# A nanobody on the helical face of Ribonuclease VapC

A lone tyrosine stood out in the binding site on Ribonuclease VapC from the Microgenomates group. It belonged to a mostly helical surface that mixed leucines and isoleucines with charged and polar side chains.

Target sequence: MDKFLIDSDIIIWYLKGRDKEVQLLEELSRKGELFTSVVTIAEIRAGLTKDAKKIIRELKNIFKPLDITEEIAELTGEFKQKYKLDIADMFIAATAVVNKLTLVTYNKKHFSMPQIKLYSVSTPR

Starting nanobody sequence: QVKLEESGGGLVQAGGSLRLSCAASGSIPIGTRVGWFRQAPGKEREFVADISWGGGSTYYADSVKGRFTIYRDNYKNTVYLQMNSLKPEDTAVYYCNARNSLRKLDYWGQGTQVTVSS

Backbone model:
Amino acid sequence: MDKFLIDSDIIIWYLKGRDKEVQLLEELSRKGELFTSVVTIAEIRAGLTKDAKKIIRELKNIFKPLDITEEIAELTGEFKQKYKLDIADMFIAATAVVNKLTLVTYNKKHFSMPQIKLYSVSTPR
Amino acid sequence: QVKLEESGGGLVQAGGSLRLSCAASGSIPIGTRVGWFRQAPGKEREFVADISWGGGSTYYADSVKGRFTIYRDNYKNTVYLQMNSLKPEDTAVYYCNARNSLRKLDYWGQGTQVTVSS
Repeated sequence: MDKFLIDSDIIIWYLKGRDKEVQLLEELSRKGELFTSVVTIAEIRAGLTKDAKKIIRELKNIFKPLDITEEIAELTGEFKQKYKLDIADMFIAATAVVNKLTLVTYNKKHFSMPQIKLYSVSTPR
Repeated sequence: QVKLEESGGGLVQAGGSLRLSCAASGSIPIGTRVGWFRQAPGKEREFVADISWGGGSTYYADSVKGRFTIYRDNYKNTVYLQMNSLKPEDTAVYYCNARNSLRKLDYWGQGTQVTVSS
């Protein structure tokens, strides 16, 4: 079965109940396992004002959180040096590579590394 | 809409085993927790065990840890509760519940009787 790393923008729209992301995540869950990074959890938590603990707990019923390991941190540094993008994106990229996950994100231009496998999603206009 | 139908209850001697089934009609959204509560006569309904739909994480009440196992069939809309080493204190009506606060889902089955004799 496939393994998908879900980026924060998709999870945020899912929390808002937008049909596109609800349907996407339901489809992906039938194809394989859903993961997220602890970096993504931090980004989502930073944007929550009400019911934050409950919402984060509920997200863990859907997504398996992946920690930042030393291997991920080392690769993040290599990506940051080479691509000069936001370090949060480089952590997501390294998490996907080290754990051999397919990355699901709308920000495809930020993830041009040849080591990354991207899931084909339509970018919202 | 989700409808939940329990089965597998019955009478069993202490130390015995039963397997409860909860069959769902309709699609269960990912992240829904599906599991079991029980209620003995004159007592409040209490949590027994549940499993997340899609993620597979399980949680058990302390009183049943090590004796009960909750699992799901990947090809069916069915959750199972394997109950081993049953005690008279396990006697109750067992209710299947499916709940998901992000999707505002909270459905209950009609219950199945489990009776454990001394």

Every structure and effect reported here was predicted by computation, and none was measured.

In the starting design, binder I30 in CDR1 lay against target L25, E26 and I62. Binder R33, also in CDR1, and S52 in CDR2 both met target N61. In CDR3, S101 hydrogen-bonded to target E58, L102 rested on target L15 and E58, and R103 reached the target's tyrosine, Y14. Each variant was made by substituting binder residues in the running best, which at first was the starting design.

## The aliphatic contacts of CDR3 and CDR1

The bottom line on L102→M was poorer predicted binding. The leucine had sat against target L15 and E58, whereas the methionine variant could not be placed reliably on the target. Both side chains are hydrophobic, so the difference may have lain in shape: leucine is compact and branched, methionine longer and more flexible. L102 stayed.

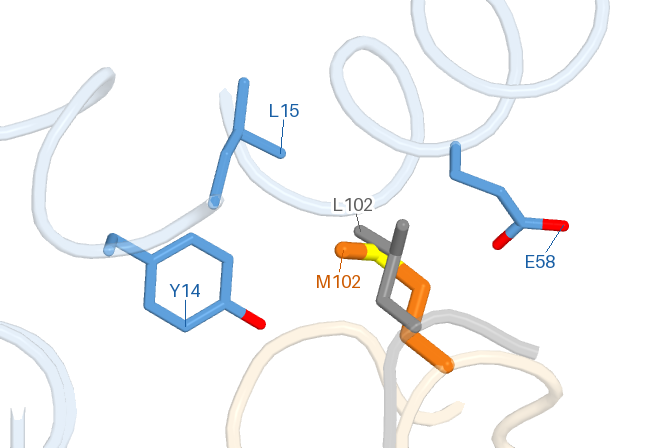
L102→M beside target Y14, L15 and E58, with the old side chain in gray, the new one in orange and target residues in blue. Throughout, dashed lines are the polar contacts of just the one model drawn; the description keeps to bonds found in a majority of the models.

With I30→S swapped in, the nanobody ended up a weaker predicted binder. The isoleucine had covered target L25, E26 and I62 while its backbone hydrogen-bonded to target E26. The serine variant had no dependable binding geometry. Serine can offer the same backbone bond, so the loss of nonpolar bulk was the likelier cause, and I30 was retained.

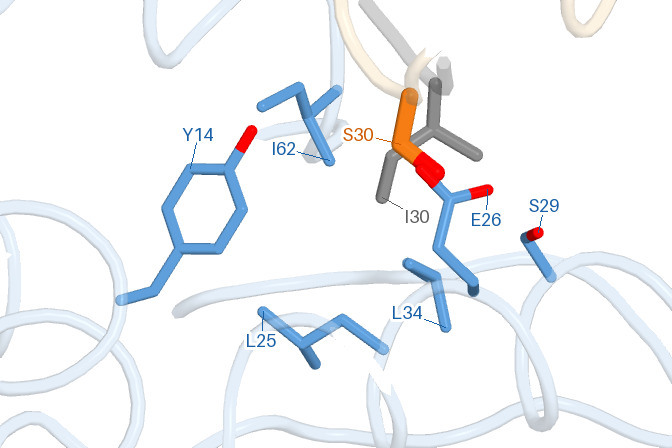
I30→S, laid onto the earlier design's pose, near target L25, E26, S29 and I62.

Against the target, the I28→M + G31→L + L102→M variant was predicted to perform worse than the running best. In CDR1, I28 had only grazed target E26, and G31 had grazed target N61 and I62. No convincing complex emerged, and the variant was dropped. L102→M had already hurt by itself, so the effect of the larger CDR1 side chains could not be separated.

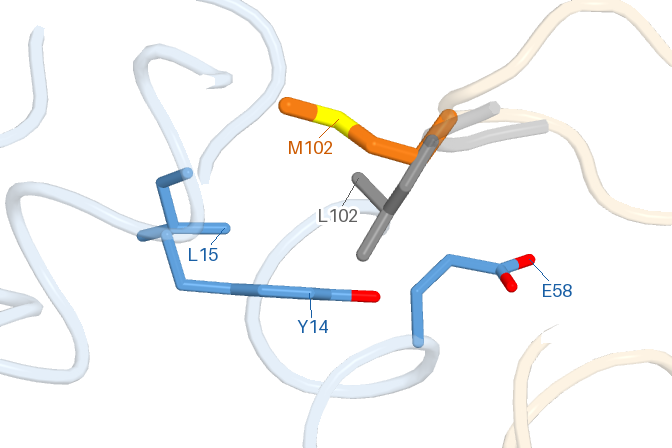
The L102→M substitution of this variant, laid onto the earlier design's pose, with target Y14, L15 and E58.

## The loop edges facing target N61, E26 and E58

Per the model, binding after G55→L moved upward relative to the running best. The CDR2 glycine had made only glancing contact with target N61 and K64, while leucine settled against target N61 and I62. A nonpolar side chain probably covered surface that glycine had left exposed. This variant became the running best.

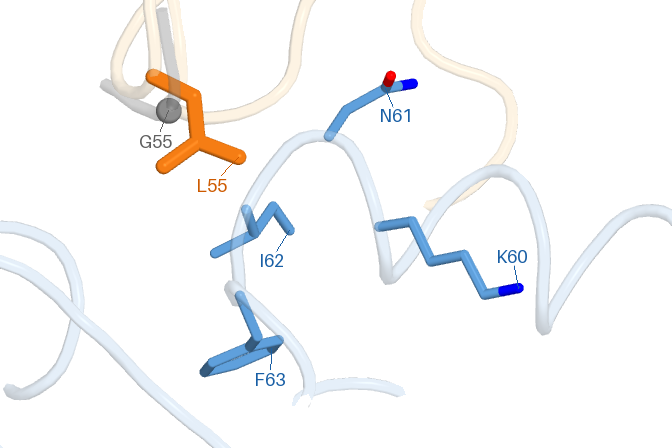
G55→L beside target K60, N61, I62 and F63.

For P29→D, the bottom line was much poorer predicted binding. The CDR1 proline had only brushed target E26, yet the aspartate variant lacked a trustworthy pose. A carboxylate near that glutamate could have been repelled, and removing proline could have loosened the loop just before binder I30. P29 remained.

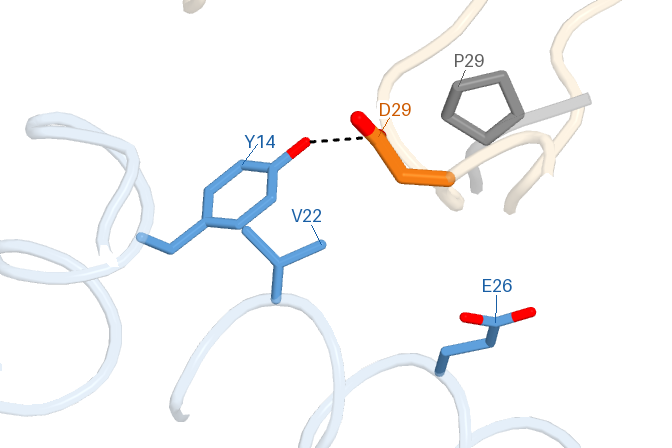
P29→D near target Y14, V22 and E26.

Swapping in S27→Y + S101→I + R103→F left a far weaker binder in the prediction. Binder S27 had made no steady contact, S101 had leaned on target E58, and R103 had lain against target Y14 while hydrogen-bonding to its backbone. The new complex was too uncertain to read. The arginine had the most specific interaction to lose, but this variant alone could not assign blame, and it was set aside.

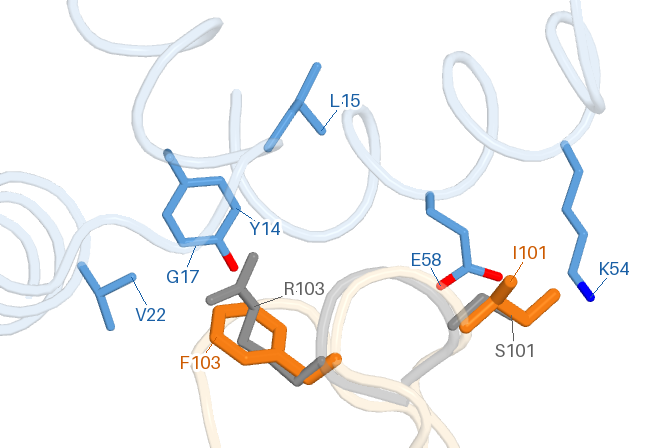
R103→F and S101→I, laid onto the earlier design's pose, with target Y14, L15, K54 and E58.

The N100→K variant performed far worse against the target than the running best, as modelled. The CDR3 asparagine had scarcely reached target E58. A lysine might have paired with that glutamate, but no reliable pose formed. The slight original contact did not explain so large a loss, although the asparagine may have helped shape the loop. N100 was kept.

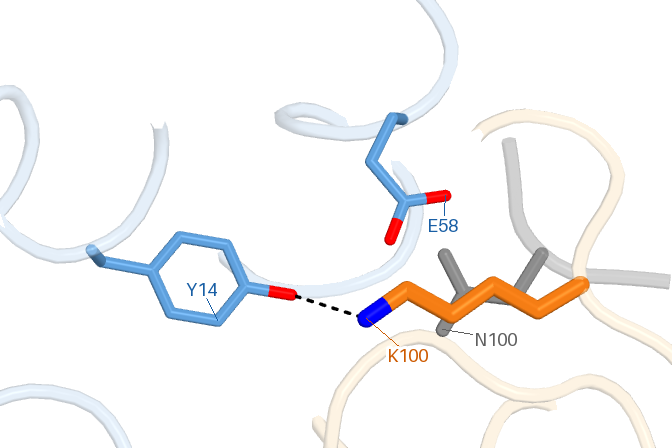
N100→K near target Y14 and E58.

After L55→M, computed binding moved neither clearly up nor down. Methionine kept the leucine's contacts with target N61 and I62 and also reached target K64, while binder I30 lost contact with target L25. The position appeared to accept either hydrophobic side chain, and the running best kept its leucine.

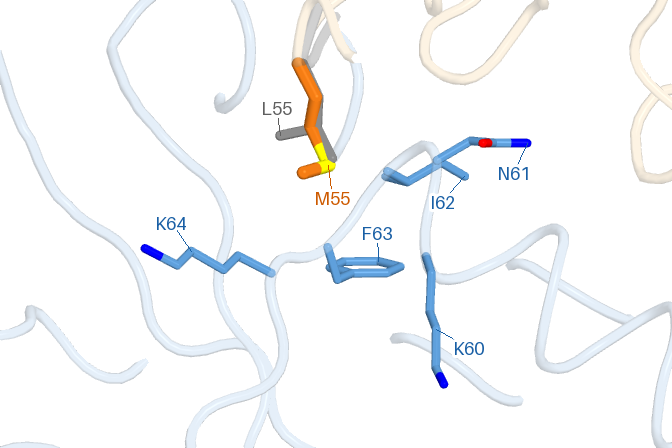
L55→M beside target N61, I62, F63 and K64.

## The flanks at target E26, K54 and Y14

The bottom line on S27→Y + S57→N + S101→I was improved predicted binding. Where binder S27 had lacked a steady partner, tyrosine lay against target E26 and hydrogen-bonded to target E26 and R30. Binder I101 extended the serine's contact with target E58 to target K54, plausibly using the nonpolar stems of those charged residues. In CDR2, position 57 went from no steady contact to a light touch on target K60 and N61.

No single substitution could take the credit, and all three entered the running best. S27→Y and S101→I had fared badly alongside R103→F, so suspicion for that earlier loss shifted toward the phenylalanine.

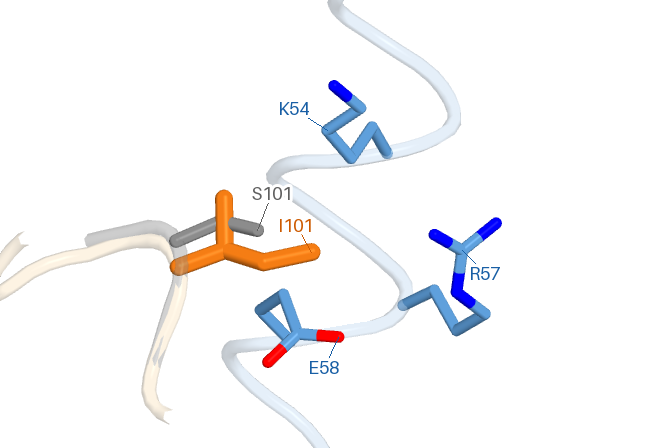
S101→I beside target K54, R57 and E58.

Once Y27→F + P29→G + R33→K was swapped in, the nanobody ended up a weaker predicted binder. Phenylalanine still rested on target E26 but, lacking the hydroxyl, lost the hydrogen bonds to target E26 and R30. Glycine brushed target E26 as proline had. Lysine exchanged the arginine's contacts with target N61 for a salt bridge to target E58. Elsewhere, binder N57 gained a hydrogen bond to target N61, and binder I30 left target S29. The missing hydroxyl or a looser CDR1 could have outweighed the new polar contacts. The variant was not kept.

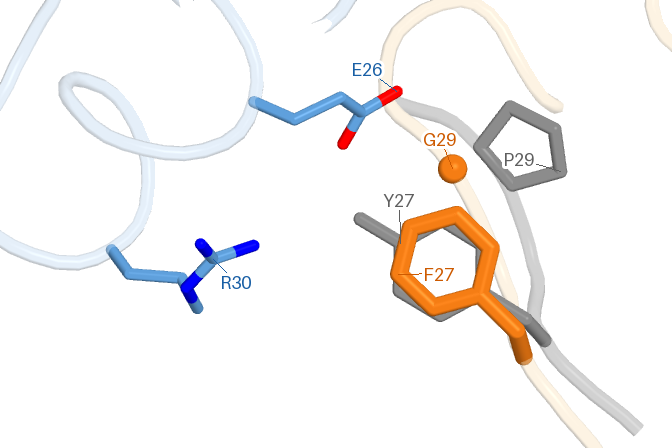
Y27→F and P29→G near target E26 and R30.

Against the target, the Y27→R + L55→I + R103→A variant performed far worse than the running best in the model. Binder R27 replaced the tyrosine's hydrogen bonds with a positive charge close to target R30, and A103 gave up the hold on target Y14. Binder I55 stayed on target N61 and I62, trading target F63 for K64. Binder S52 gained a hydrogen bond to the backbone of target N61, while binder L102 lost target I55. Charge repulsion and the missing arginine seemed the likeliest costs, and the running best stood.

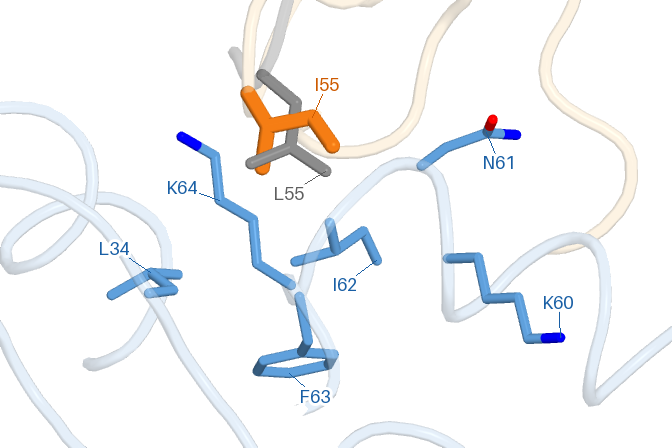
Binder L55→I beside target N61, I62, F63 and K64.

Per the model, binding after R103→F alone moved sharply downward. Phenylalanine still lay against target Y14, but its ring could not donate the arginine's hydrogen bond to that residue's backbone. Binder I30 also lost target S29, and new backbone hydrogen bonds from binder G31 and L55 to target N61 did not compensate. This suggested that contact with the tyrosine was insufficient without the arginine's hydrogen bond or charge. R103 stayed.

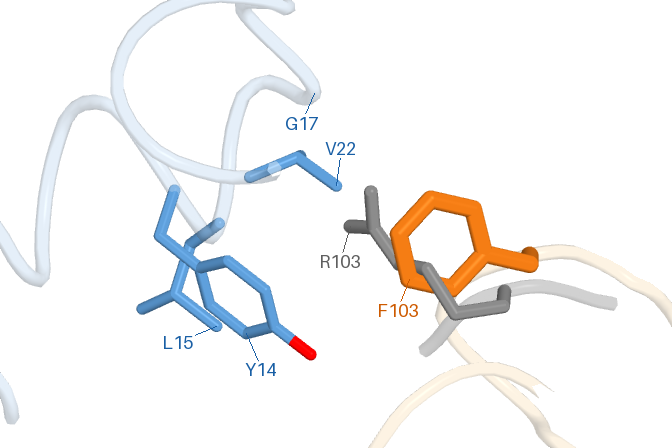
R103→F beside target Y14, L15, G17 and V22.

For Y27→S + G31→N + N57→S, the bottom line was much poorer predicted binding. Two substitutions restored starting serines, removing the tyrosine that had bonded to target E26 and R30 and the asparagine near target K60 and N61. The third added a side chain where binder G31 had skimmed target N61 and I62. The variant had no credible pose and was discarded. Earlier designs had docked with both serines, so crowding or backbone strain at position 31 was a reasonable suspect.

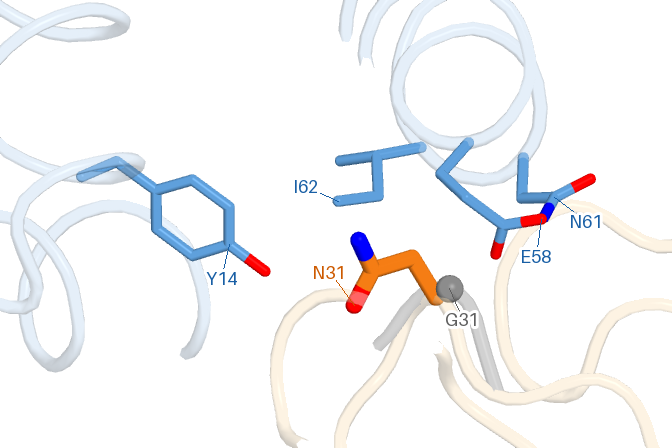
G31→N, laid onto the earlier design's pose, with target Y14, E58, N61 and I62.

Swapping in Y27→K + I101→L + R103→N produced what was computed to be a far weaker binder. Lysine only skimmed target E26, without the tyrosine's hydrogen bonds. Leucine touched target E58 and bonded to it through its own backbone, but no longer reached target K54. Asparagine, though a hydrogen-bond donor, made no steady contact, perhaps being too short to reach target Y14. Binder I30 again lost target S29. With losses in both loops, the cause could not be narrowed, and nothing was carried forward.

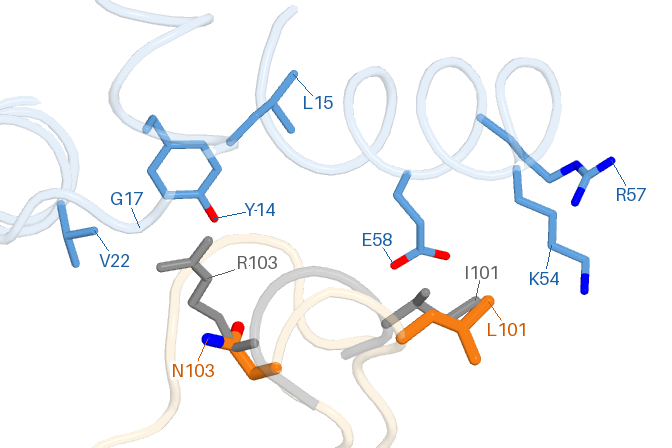
I101→L and R103→N with target Y14, L15, K54 and E58.

## The loop bases near target N61 and E58

The R33→S variant was predicted to perform better against the target than the running best. Arginine had both pressed against target N61 and hydrogen-bonded to it, and serine kept only the hydrogen bond. Around it, the backbone of binder G31 bonded to target N61, binder L55 formed a backbone-to-backbone bond with the same residue, and binder N57 bonded to the backbone of target K60. Binder L102 lost its packing against target E58. The smaller side chain may have let CDR1 and CDR2 seat more closely. This variant became the running best.

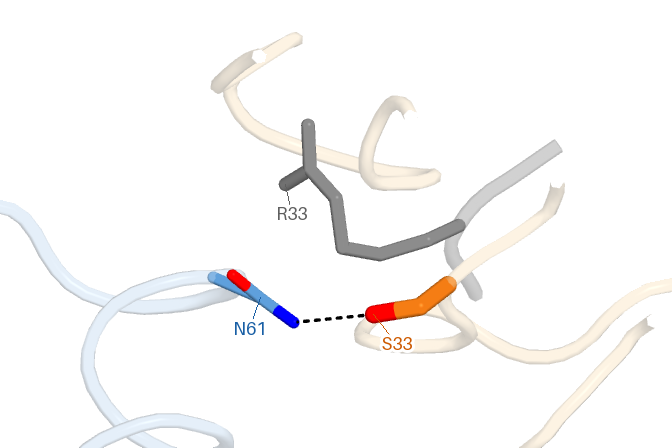
R33→S beside target N61.

Modelled binding after V34→M + R99→Q + I101→M moved downward relative to the running best. Binder position 34 had no steady target contact before or after, and Q99 lost the arginine's faint contact with target E58. Binder M101 kept target K54 and the backbone hydrogen bond to target E58, but its side chain shifted from target E58 to I55. Binder L102 regained target E58 and lost target Y14, while binder I30 lost target S29. These scattered changes pointed to no single cause, and the variant was dropped.

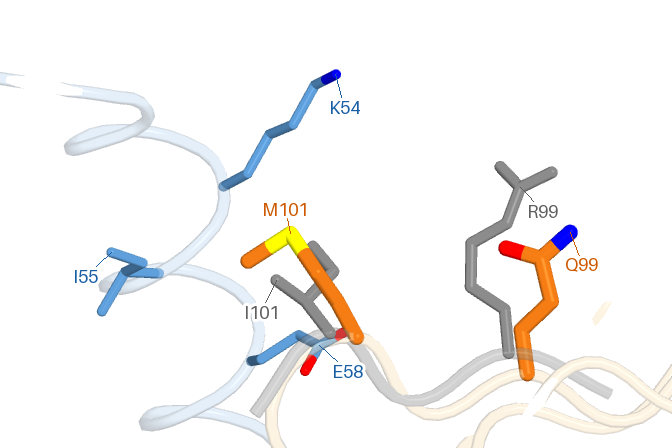
I101→M and R99→Q near target K54, I55 and E58.

## The interface as a whole

The best design overall carried S27→Y + R33→S + G55→L + S57→N + S101→I. It was predicted to bind far better than the starting design, with moderate confidence in the modelled interface.

Final nanobody sequence: QVKLEESGGGLVQAGGSLRLSCAASGYIPIGTSVGWFRQAPGKEREFVADISWGLGNTYYADSVKGRFTIYRDNYKNTVYLQMNSLKPEDTAVYYCNARNILRKLDYWGQGTQVTVSS

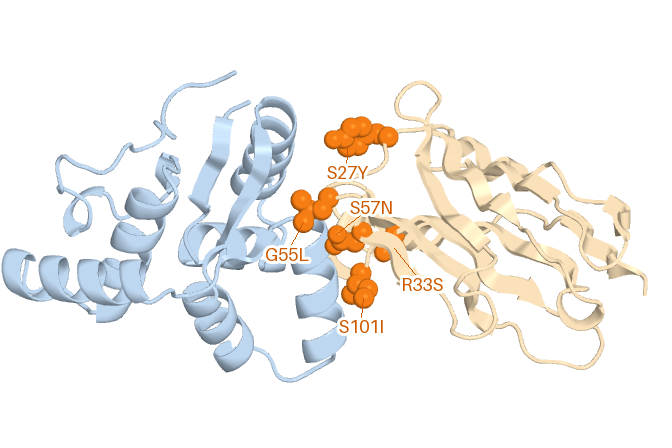
The whole final complex, with the target in pale blue, the binder in pale orange and side chains that differ from the start as orange spheres.

In CDR3, the predictions favored a long hydrogen-bond donor, R103, reaching the backbone of target Y14, and a compact leucine at 102 against target Y14, L15 and I55. In CDR1, they favored a branched hydrophobe, I30, on target L25, E26, S29 and I62, and a small polar residue, S33, at target N61. In CDR2, they favored leucine or methionine at 55, lying along target N61 to K64. Single substitutions supported each of these preferences.

Binder Y27, with its hydroxyl at target E26, I101 against target K54 and E58, and N57 at the backbone of target K60 were favored as a group. Binder D50 formed a salt bridge with target R57, and binder Y59 rested against that same arginine, but neither was varied.

The predictions argued against aspartate at binder position 29, serine at 30, lysine at 100, methionine at 102 and phenylalanine at 103. On the weaker evidence of combined substitutions, they also disfavored a positive charge at 27 near target R30, a larger residue in place of binder G31, and a short side chain at 103.